User: The target is the N-terminal domain-containing BetR transcription regulator from Rothia, possibly just one domain of it. The binder is an antibody Fv.

Target sequence: MYFMNTGRSISVEVGMNVRAELARSGQTIAAAATALNMSAPAFRRRLKGQVPFNVAELKEIQRITGTPFSDLVKVTEKAIAV

Starting Fv: VH: QVQLQESGPGLVKPSETLSLTCTVSGGSISSSKAYWGWIRQPPGKGLEWIGSIYYSGTTYYNPSLKSRVTISVDTSKNQFSLKMNSMTAADTAVYYCAREGQLRYGGYIVPIPLGFQYWGQGTLVTVSS VL: QSALTQPPSVSGAPGQRVAISCTGSSANIGADEYVHWYQQLPRTAPKLLIYGDSNRPSGVPDRFSGSQSGTSASLVITGLQPEDEADYFCQSTDSSLDANVFGTGTKVTVL

Predicted complex (target, then binder):
């Protein structure tokens, strides 16, 4: 059971997946926002799940991170590391 | 589990340099993708972030303190350190070392800082003649 | 560099709801940088209470919740208990300086 996900929407899950995959691939939020033609704050709202990512945006995330689309949209275990 | 312990002098004379060390146990600085920080708290007052060092050696400093602060890491001793020059009475505070939390994402630990999760107990540094 | 603004104190009776505001600017909370919250019991180190606006670490009761909107964030404590009497600090990042910034702190008193 993970404490950060009680009642969490799929938009929040996808946003966190994108944030994690950017970090794993060494991509900055600023570079990703530029690649999606949006401001860094607008991109952060999507990372937080306040605005859902659309399919075109997720395909661009796949292009810059190399992460399969299916991994971006699934519920993945997340917790603060011990 | 990760534990942090500050060490160094409790008394520093005005104009002298403060030198503190944080010893890390229960985890490895060199193998962690983590941010390691120094935060201080004057008696009865709030928290002030001094700076952080990323496991790779990159440093980030509070702009108001940057001119007199150096943070470094010694991976062979599993320690990170704070030097603060030109100490004054206004620098009297409890000094904490801390590590930012990281995200465990499936089978990975990814370098997303998630607030300061692990804190040392703090050490009081008094600046007095 | 400006601290995030918090009320100096709030109070409530056991079982009541209290809310603590954390007001920043367009350079930090308003740029949708994350907000974290810390609880500091007397004579102890701060403890991470909420991270990433609204997430609770393991062991933090669900009566603690966080939220963010615009340039502000809020920590809400429901079912206030005597052990909740502590200082509470928010923390965010100034996106233009890559610098952490703490709030001014709020003392919660349980009546």
């Amino acid at each position: 059971m993970y404490f950060m996900n009680t009642g969490r929407s799929i938009s929040v899950e996808v946003g966190m997946n994108v944030r994690a995959e950017l970090a794993r691939s060494g991509q900055t939020i600023a570079a990703a926002a530029t690649a999606l033609n949006m401001s860094a704050p607008a991109f952060r709202r999507r990372l937080k799940g306040q605005v859902p990512f659309n399919v075109a945006e997720l395909k661009e995330i796949q292009r810059i991170t190399g992460t399969p689309f299916s991994d971006l949209v699934k519920v993945t275990e997340k917790a603060i590391a011990v | 589990q990760v534990q942090l312990q500050e060490s160094g002098p409790g008394l520093v004379k005005p104009s002298e340099t403060l030198s503190l060390t944080c010893t890390v146990s229960g985890g490895s600085i060199s193998s962690s993708k983590a941010y390691w920080g120094w935060i201080r708290q004057p008696p009865g007052k709030g928290l002030e972030w001094i700076g952080s060092i990323y496991y790779s050696g990159t440093t980030y400093y509070n702009p108001s303190l940057k001119s007199r602060v150096t943070i470094s890491v010694d991976t062979s001793k599993n320690q990170f350190s704070l030097k603060m020059n030109s100490m004054t009475a206004a620098d009297t505070a409890v000094y904490y070392c801390a590590r930012e939390g990281q995200l465990r994402y499936g089978g990975y630990i990814v370098p997303i800082p998630l607030g300061f999760q692990y804190w040392g107990q703090g050490t009081l540094v008094t600046v007095s003649s | 560099q400006s601290a995030l603004t918090q009320p100096p104190s709030v109070s409530g009776a056991p079982g009541q709801r209290v809310a603590i505001s954390c007001t920043g600017s367009s350079a930090n909370i308003g740029a949708d940088e994350y907000v974290h919250w810390y609880q500091q019991l007397p004579r102890t180190a701060p403890k991470l209470l909420i991270y990433g606006d609204s997430n609770r670490p393991s062991g933090v009761p669900d009566r603690f919740s966080g939220s963010q909107s615009g340039t502000s964030a809020s920590l809400v404590i429901t079912g206030l208990q005597p052990e909740d009497e502590a200082d509470y600090f928010c923390q965010s990042t100034d996106s233009s300086l890559d610098a952490n910034v703490f709030g001014t702190g709020t003392k919660v008193t349980v009546l």

Where is the site?

Reply: It spans a helical stretch from N17 to R24, a basic patch around R44, R45 and K48, and the tail from T76 to V82. Numbering is sequential along each chain; antibody residues carry VH or VL, and unlabelled residues are the target's. All structures and binding outcomes here are computed, not measured.

User: VH R104, in CDR-H3, touches Y2 and A81, forms a salt bridge with E77 and pairs backbones with A79. If VH R104L is the only difference from the parent, our best design so far, does binding stay the same?

Reply: No, it is predicted to decrease. The variant has no reliable pose, and leucine probably suffers from lacking a charge to pair with E77.

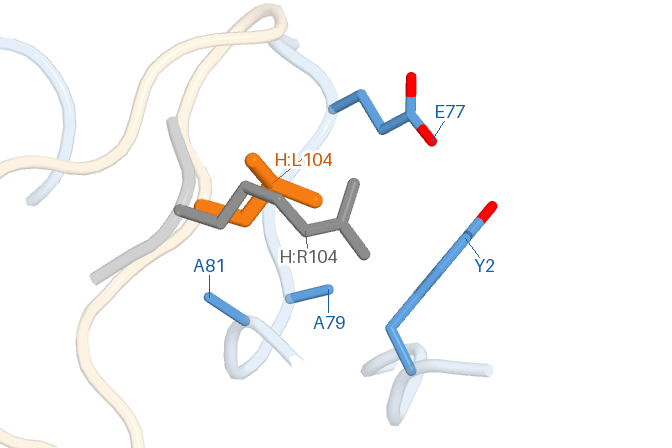
VH R104L near Y2, E77, A79 and A81, with the old side chain gray, the new one orange and target residues blue. These views use one predicted model apiece and draw its polar contacts as dashes; some don't hold up in repeat predictions, and the text doesn't count them.

User: Neighbouring VH L103 rests against K78. True or false: with VH L103F, the antibody binds less well than the parent.

Reply: True, as modelled. Its placement becomes uncertain, perhaps because a rigid ring fits poorly beside the tail.

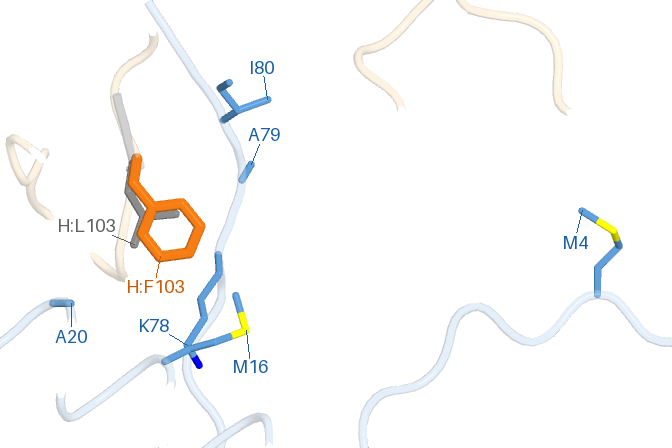
VH L103F with A20, K78, A79 and I80.

User: What is the expected outcome of VH R104G, at the arginine that pairs with E77?

Reply: Probably greatly diminished binding, with no dependable pose. Like leucine, glycine loses the charge, but it also gives up side-chain packing and may loosen the backbone facing A79.

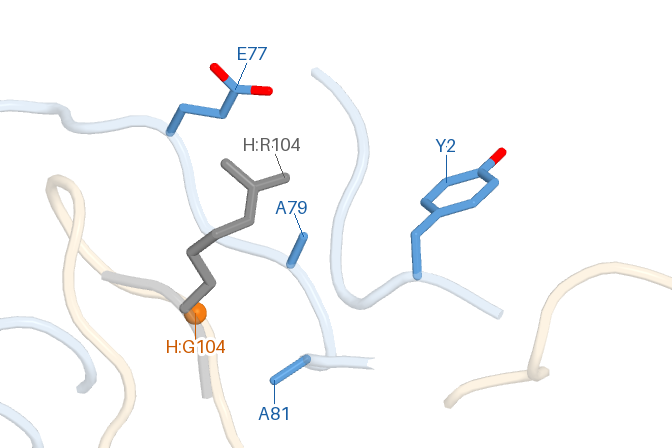
VH R104G with Y2, E77, A79 and A81.

User: In CDR-L1, VL A31 makes a backbone hydrogen bond with R44, while VL D32 touches R44 and forms salt bridges with R45 and K48. Does binding hold with VL A31P and VL D32Y together?

Reply: No, predicted binding falls sharply, and the docking is unresolved. Proline constrains the loop and tyrosine removes an acid from a basic patch; either could be responsible.

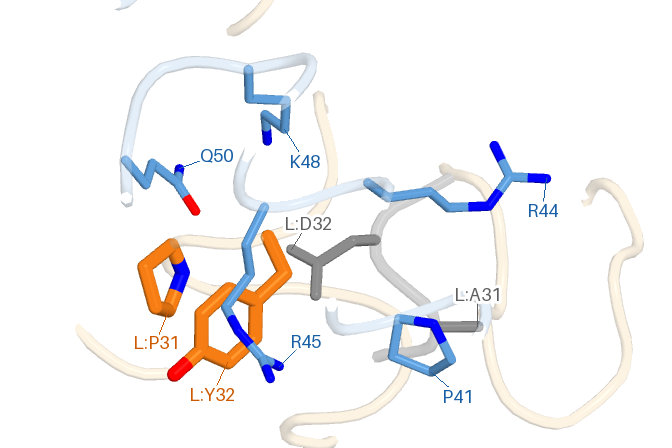
VL A31P and VL D32Y with R44, R45 and K48.

User: VH Y105 lies against N17, A20, E21, T76 and K78, and hydrogen-bonds to E21. True or false: VH Y105N weakens binding.

Reply: True, and the predicted loss is large. No convincing pose emerges. Asparagine is probably too short to bridge helix and tail as tyrosine does.

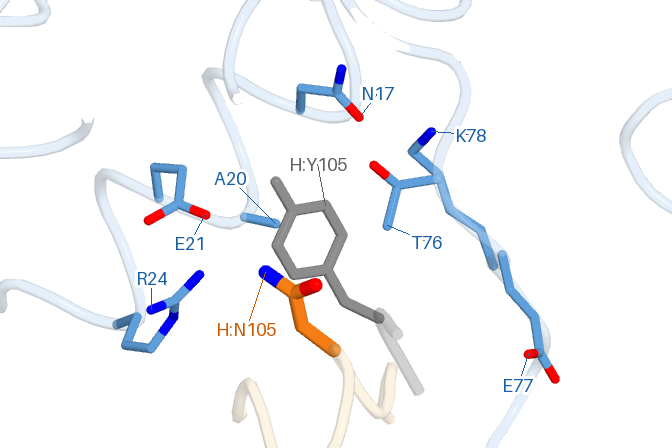
VH Y105N laid onto the earlier design's pose, with N17, A20, E21, T76 and K78.

User: What should we expect from VH Y105L, at that same bridge, combined with VH L114W, where the leucine only grazes I80?

Reply: Probably much weaker binding, without a trustworthy pose. Leucine cannot hydrogen-bond to E21 and tryptophan may crowd CDR-H3, but their effects cannot be separated.

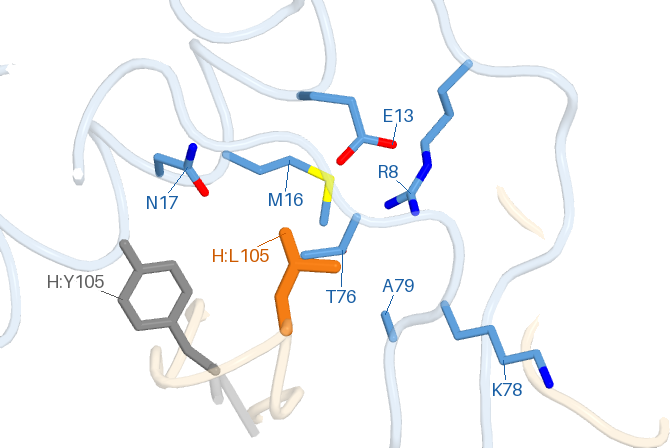
VH Y105L with N17, T76, K78 and A79.

User: Framework residue VL Y51 leans on I80. Does VL Y51L alone leave binding unchanged?

Reply: No, computed binding drops steeply and the pose is in doubt. Hydrophobicity alone seems insufficient; I80 may need the broad ring or its hydroxyl.

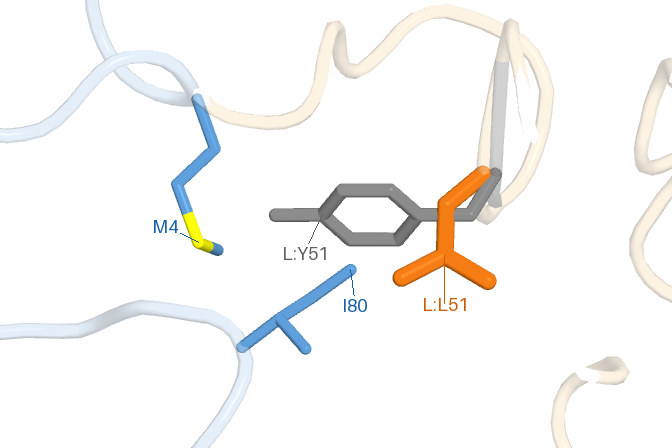
VL Y51L laid onto the earlier design's pose, with M4 and I80.

User: VH G106 hydrogen-bonds to E77, backbone to backbone. True or false: VH G106Y binds less well than the parent.

Reply: True, far less well in the prediction, which finds no firm placement. The loop may need glycine's flexibility or lack of a side chain to meet E77.

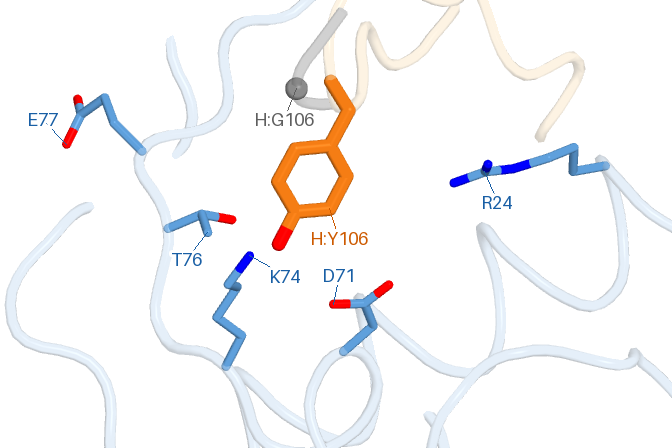
VH G106Y with R24, T76 and E77.

User: What is the likely result of VH L114V, given the leucine's marginal contact with I80?

Reply: Probably a large loss of binding, with the complex poorly defined. So faint a contact does not explain it; leucine may support the shape of CDR-H3.

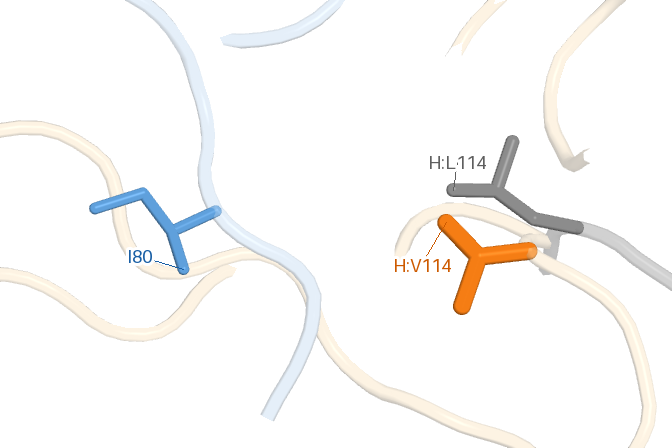
VH L114V with I80.

User: VL R56, in CDR-L2, just brushes F3. With only VL R56M, does binding stay the same?

Reply: No, it is predicted to increase, so this variant becomes the parent. The methionine makes no lasting target contact. Elsewhere, VH R104 gains packing against A79, VL Y51 gains a hydrogen bond to the I80 backbone, and VL D32 trades its K48 salt bridge for packing. The benefit looks indirect, perhaps from removing positive charge near a basic site.

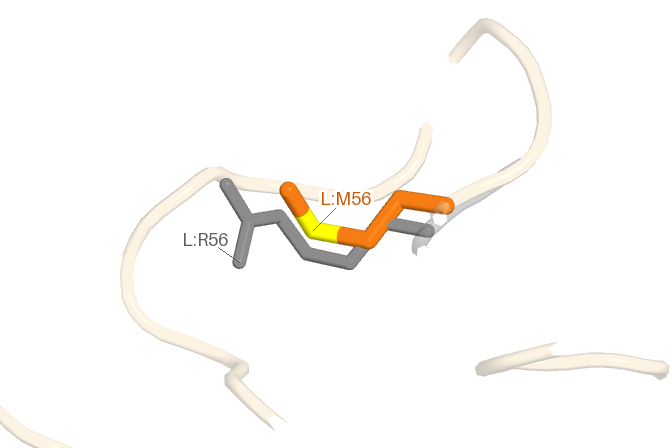
VL R56M, with no target residue close enough to draw.

User: Back at the backbone link to E77, true or false: VH G106P binds less well than this new parent.

Reply: True, with a severe predicted loss and no settled pose. Proline restricts the backbone and lacks an amide hydrogen, which fits a need for glycine's freedom.

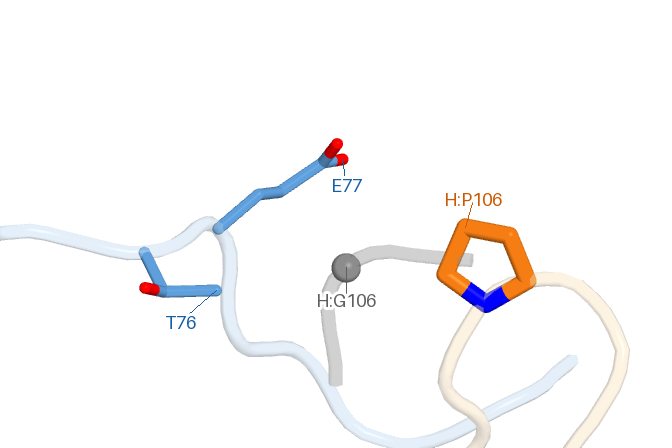
VH G106P laid onto the earlier design's pose, with T76 and E77.

User: VH I112 touches R19, A20 and A23, and VL Y34 touches R19 and K48. What is expected from VH I112V with VL Y34F?

Reply: Probably improved binding, and both mutations join VL R56M in the parent. The valine contacts only R19, while the phenylalanine keeps both partners. The VH P113 backbone now hydrogen-bonds to R19, VL Q68 hydrogen-bonds to K48, and VL D32 switches back from packing on K48 to a salt bridge. Trimming these side chains may let the loops seat better, though neither mutation can be credited alone.

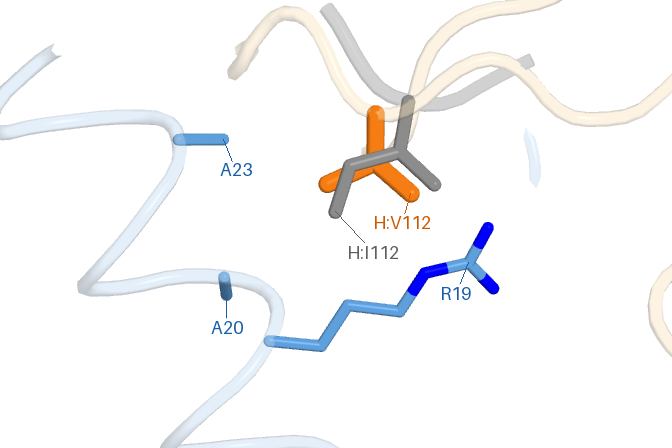
VH I112V with R19, A20 and A23.

User: VL D32 now has salt bridges with R45 and K48, plus backbone hydrogen bonds with R44 and K48. Is binding the same with VL D32L?

Reply: No, modelled binding is far weaker and the orientation unclear. Leucine cannot balance these positive charges, suggesting that the lost acid also matters in the earlier variant containing VL D32Y.

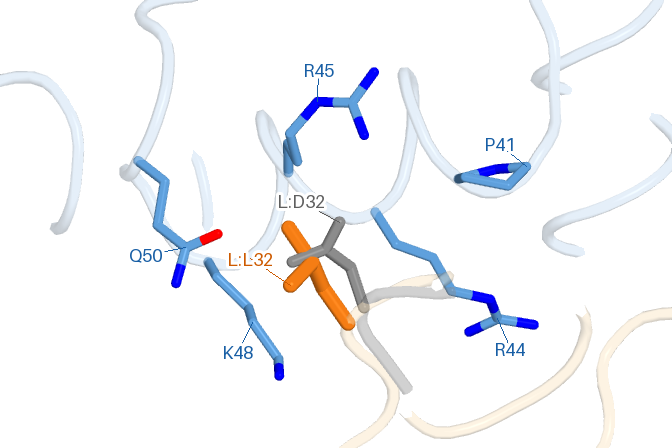
VL D32L with R44, R45 and K48.

User: True or false: VH G106S, at the glycine bonded to E77, weakens binding.

Reply: True, the computed decline is large, again without a credible pose. Serine fares like tyrosine and proline, so even a small side chain seems incompatible with this part of the loop.

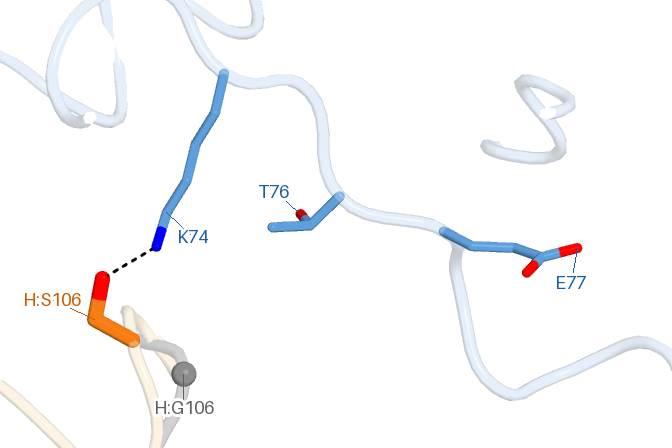
VH G106S with K74, T76 and E77.

User: VH Y105 still bridges helix and tail and bonds to E21, while VH Y118 only skims A81 and V82. What is the outlook for VH Y105F with VH Y118I?

Reply: Probably greatly diminished binding, with no secure docking. Phenylalanine keeps the ring but loses the hydroxyl, which may be needed for E21; VH Y118I could also be responsible.

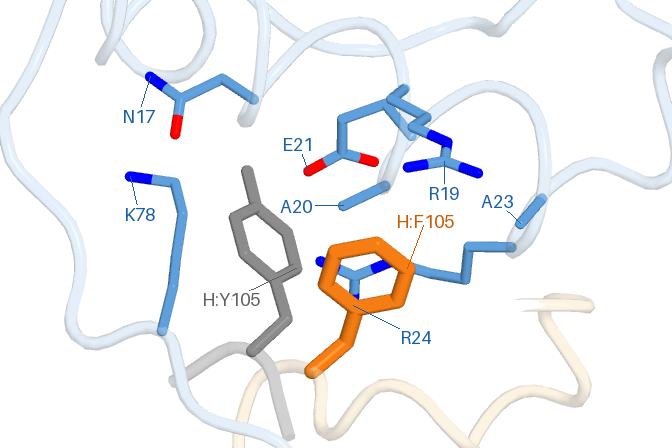
VH Y105F laid onto the earlier design's pose, with N17, A20, E21 and K78.

User: Which design is best overall?

Reply: The one carrying VH I112V, VL Y34F and VL R56M. It has a confidently modelled interface and is predicted to bind far better than the start.

Final Fv: VH: QVQLQESGPGLVKPSETLSLTCTVSGGSISSSKAYWGWIRQPPGKGLEWIGSIYYSGTTYYNPSLKSRVTISVDTSKNQFSLKMNSMTAADTAVYYCAREGQLRYGGYIVPVPLGFQYWGQGTLVTVSS VL: QSALTQPPSVSGAPGQRVAISCTGSSANIGADEFVHWYQQLPRTAPKLLIYGDSNMPSGVPDRFSGSQSGTSASLVITGLQPEDEADYFCQSTDSSLDANVFGTGTKVTVL

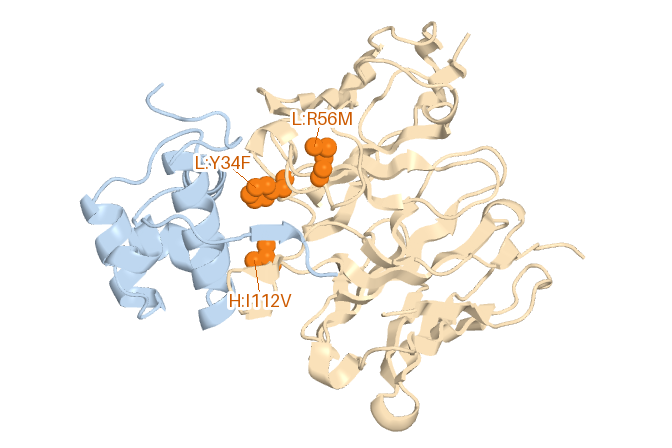
The final complex, with the target pale blue, the antibody pale orange and changed side chains as orange spheres.

User: What does this target want from a binder?

Reply: The predictions favor a CDR-H3 that pairs backbones with the tail, with leucine at VH 103, arginine at VH 104 for E77, tyrosine at VH 105 to bridge helix and tail, and glycine at VH 106. Around I80, they favor keeping VH L114 and VL Y51. The basic patch suits acids, particularly VL D32, with VL E33 and VL D53 also forming salt bridges.

Predicted gains come from uncharged methionine at VL 56 and from the slightly smaller pair VH V112 and VL F34 beside R19. The models argue against removing the charge at VH 104 or VL 32, adding a side chain at VH 106, shrinking VH Y105, or assuming that a residue with little target contact is free to change.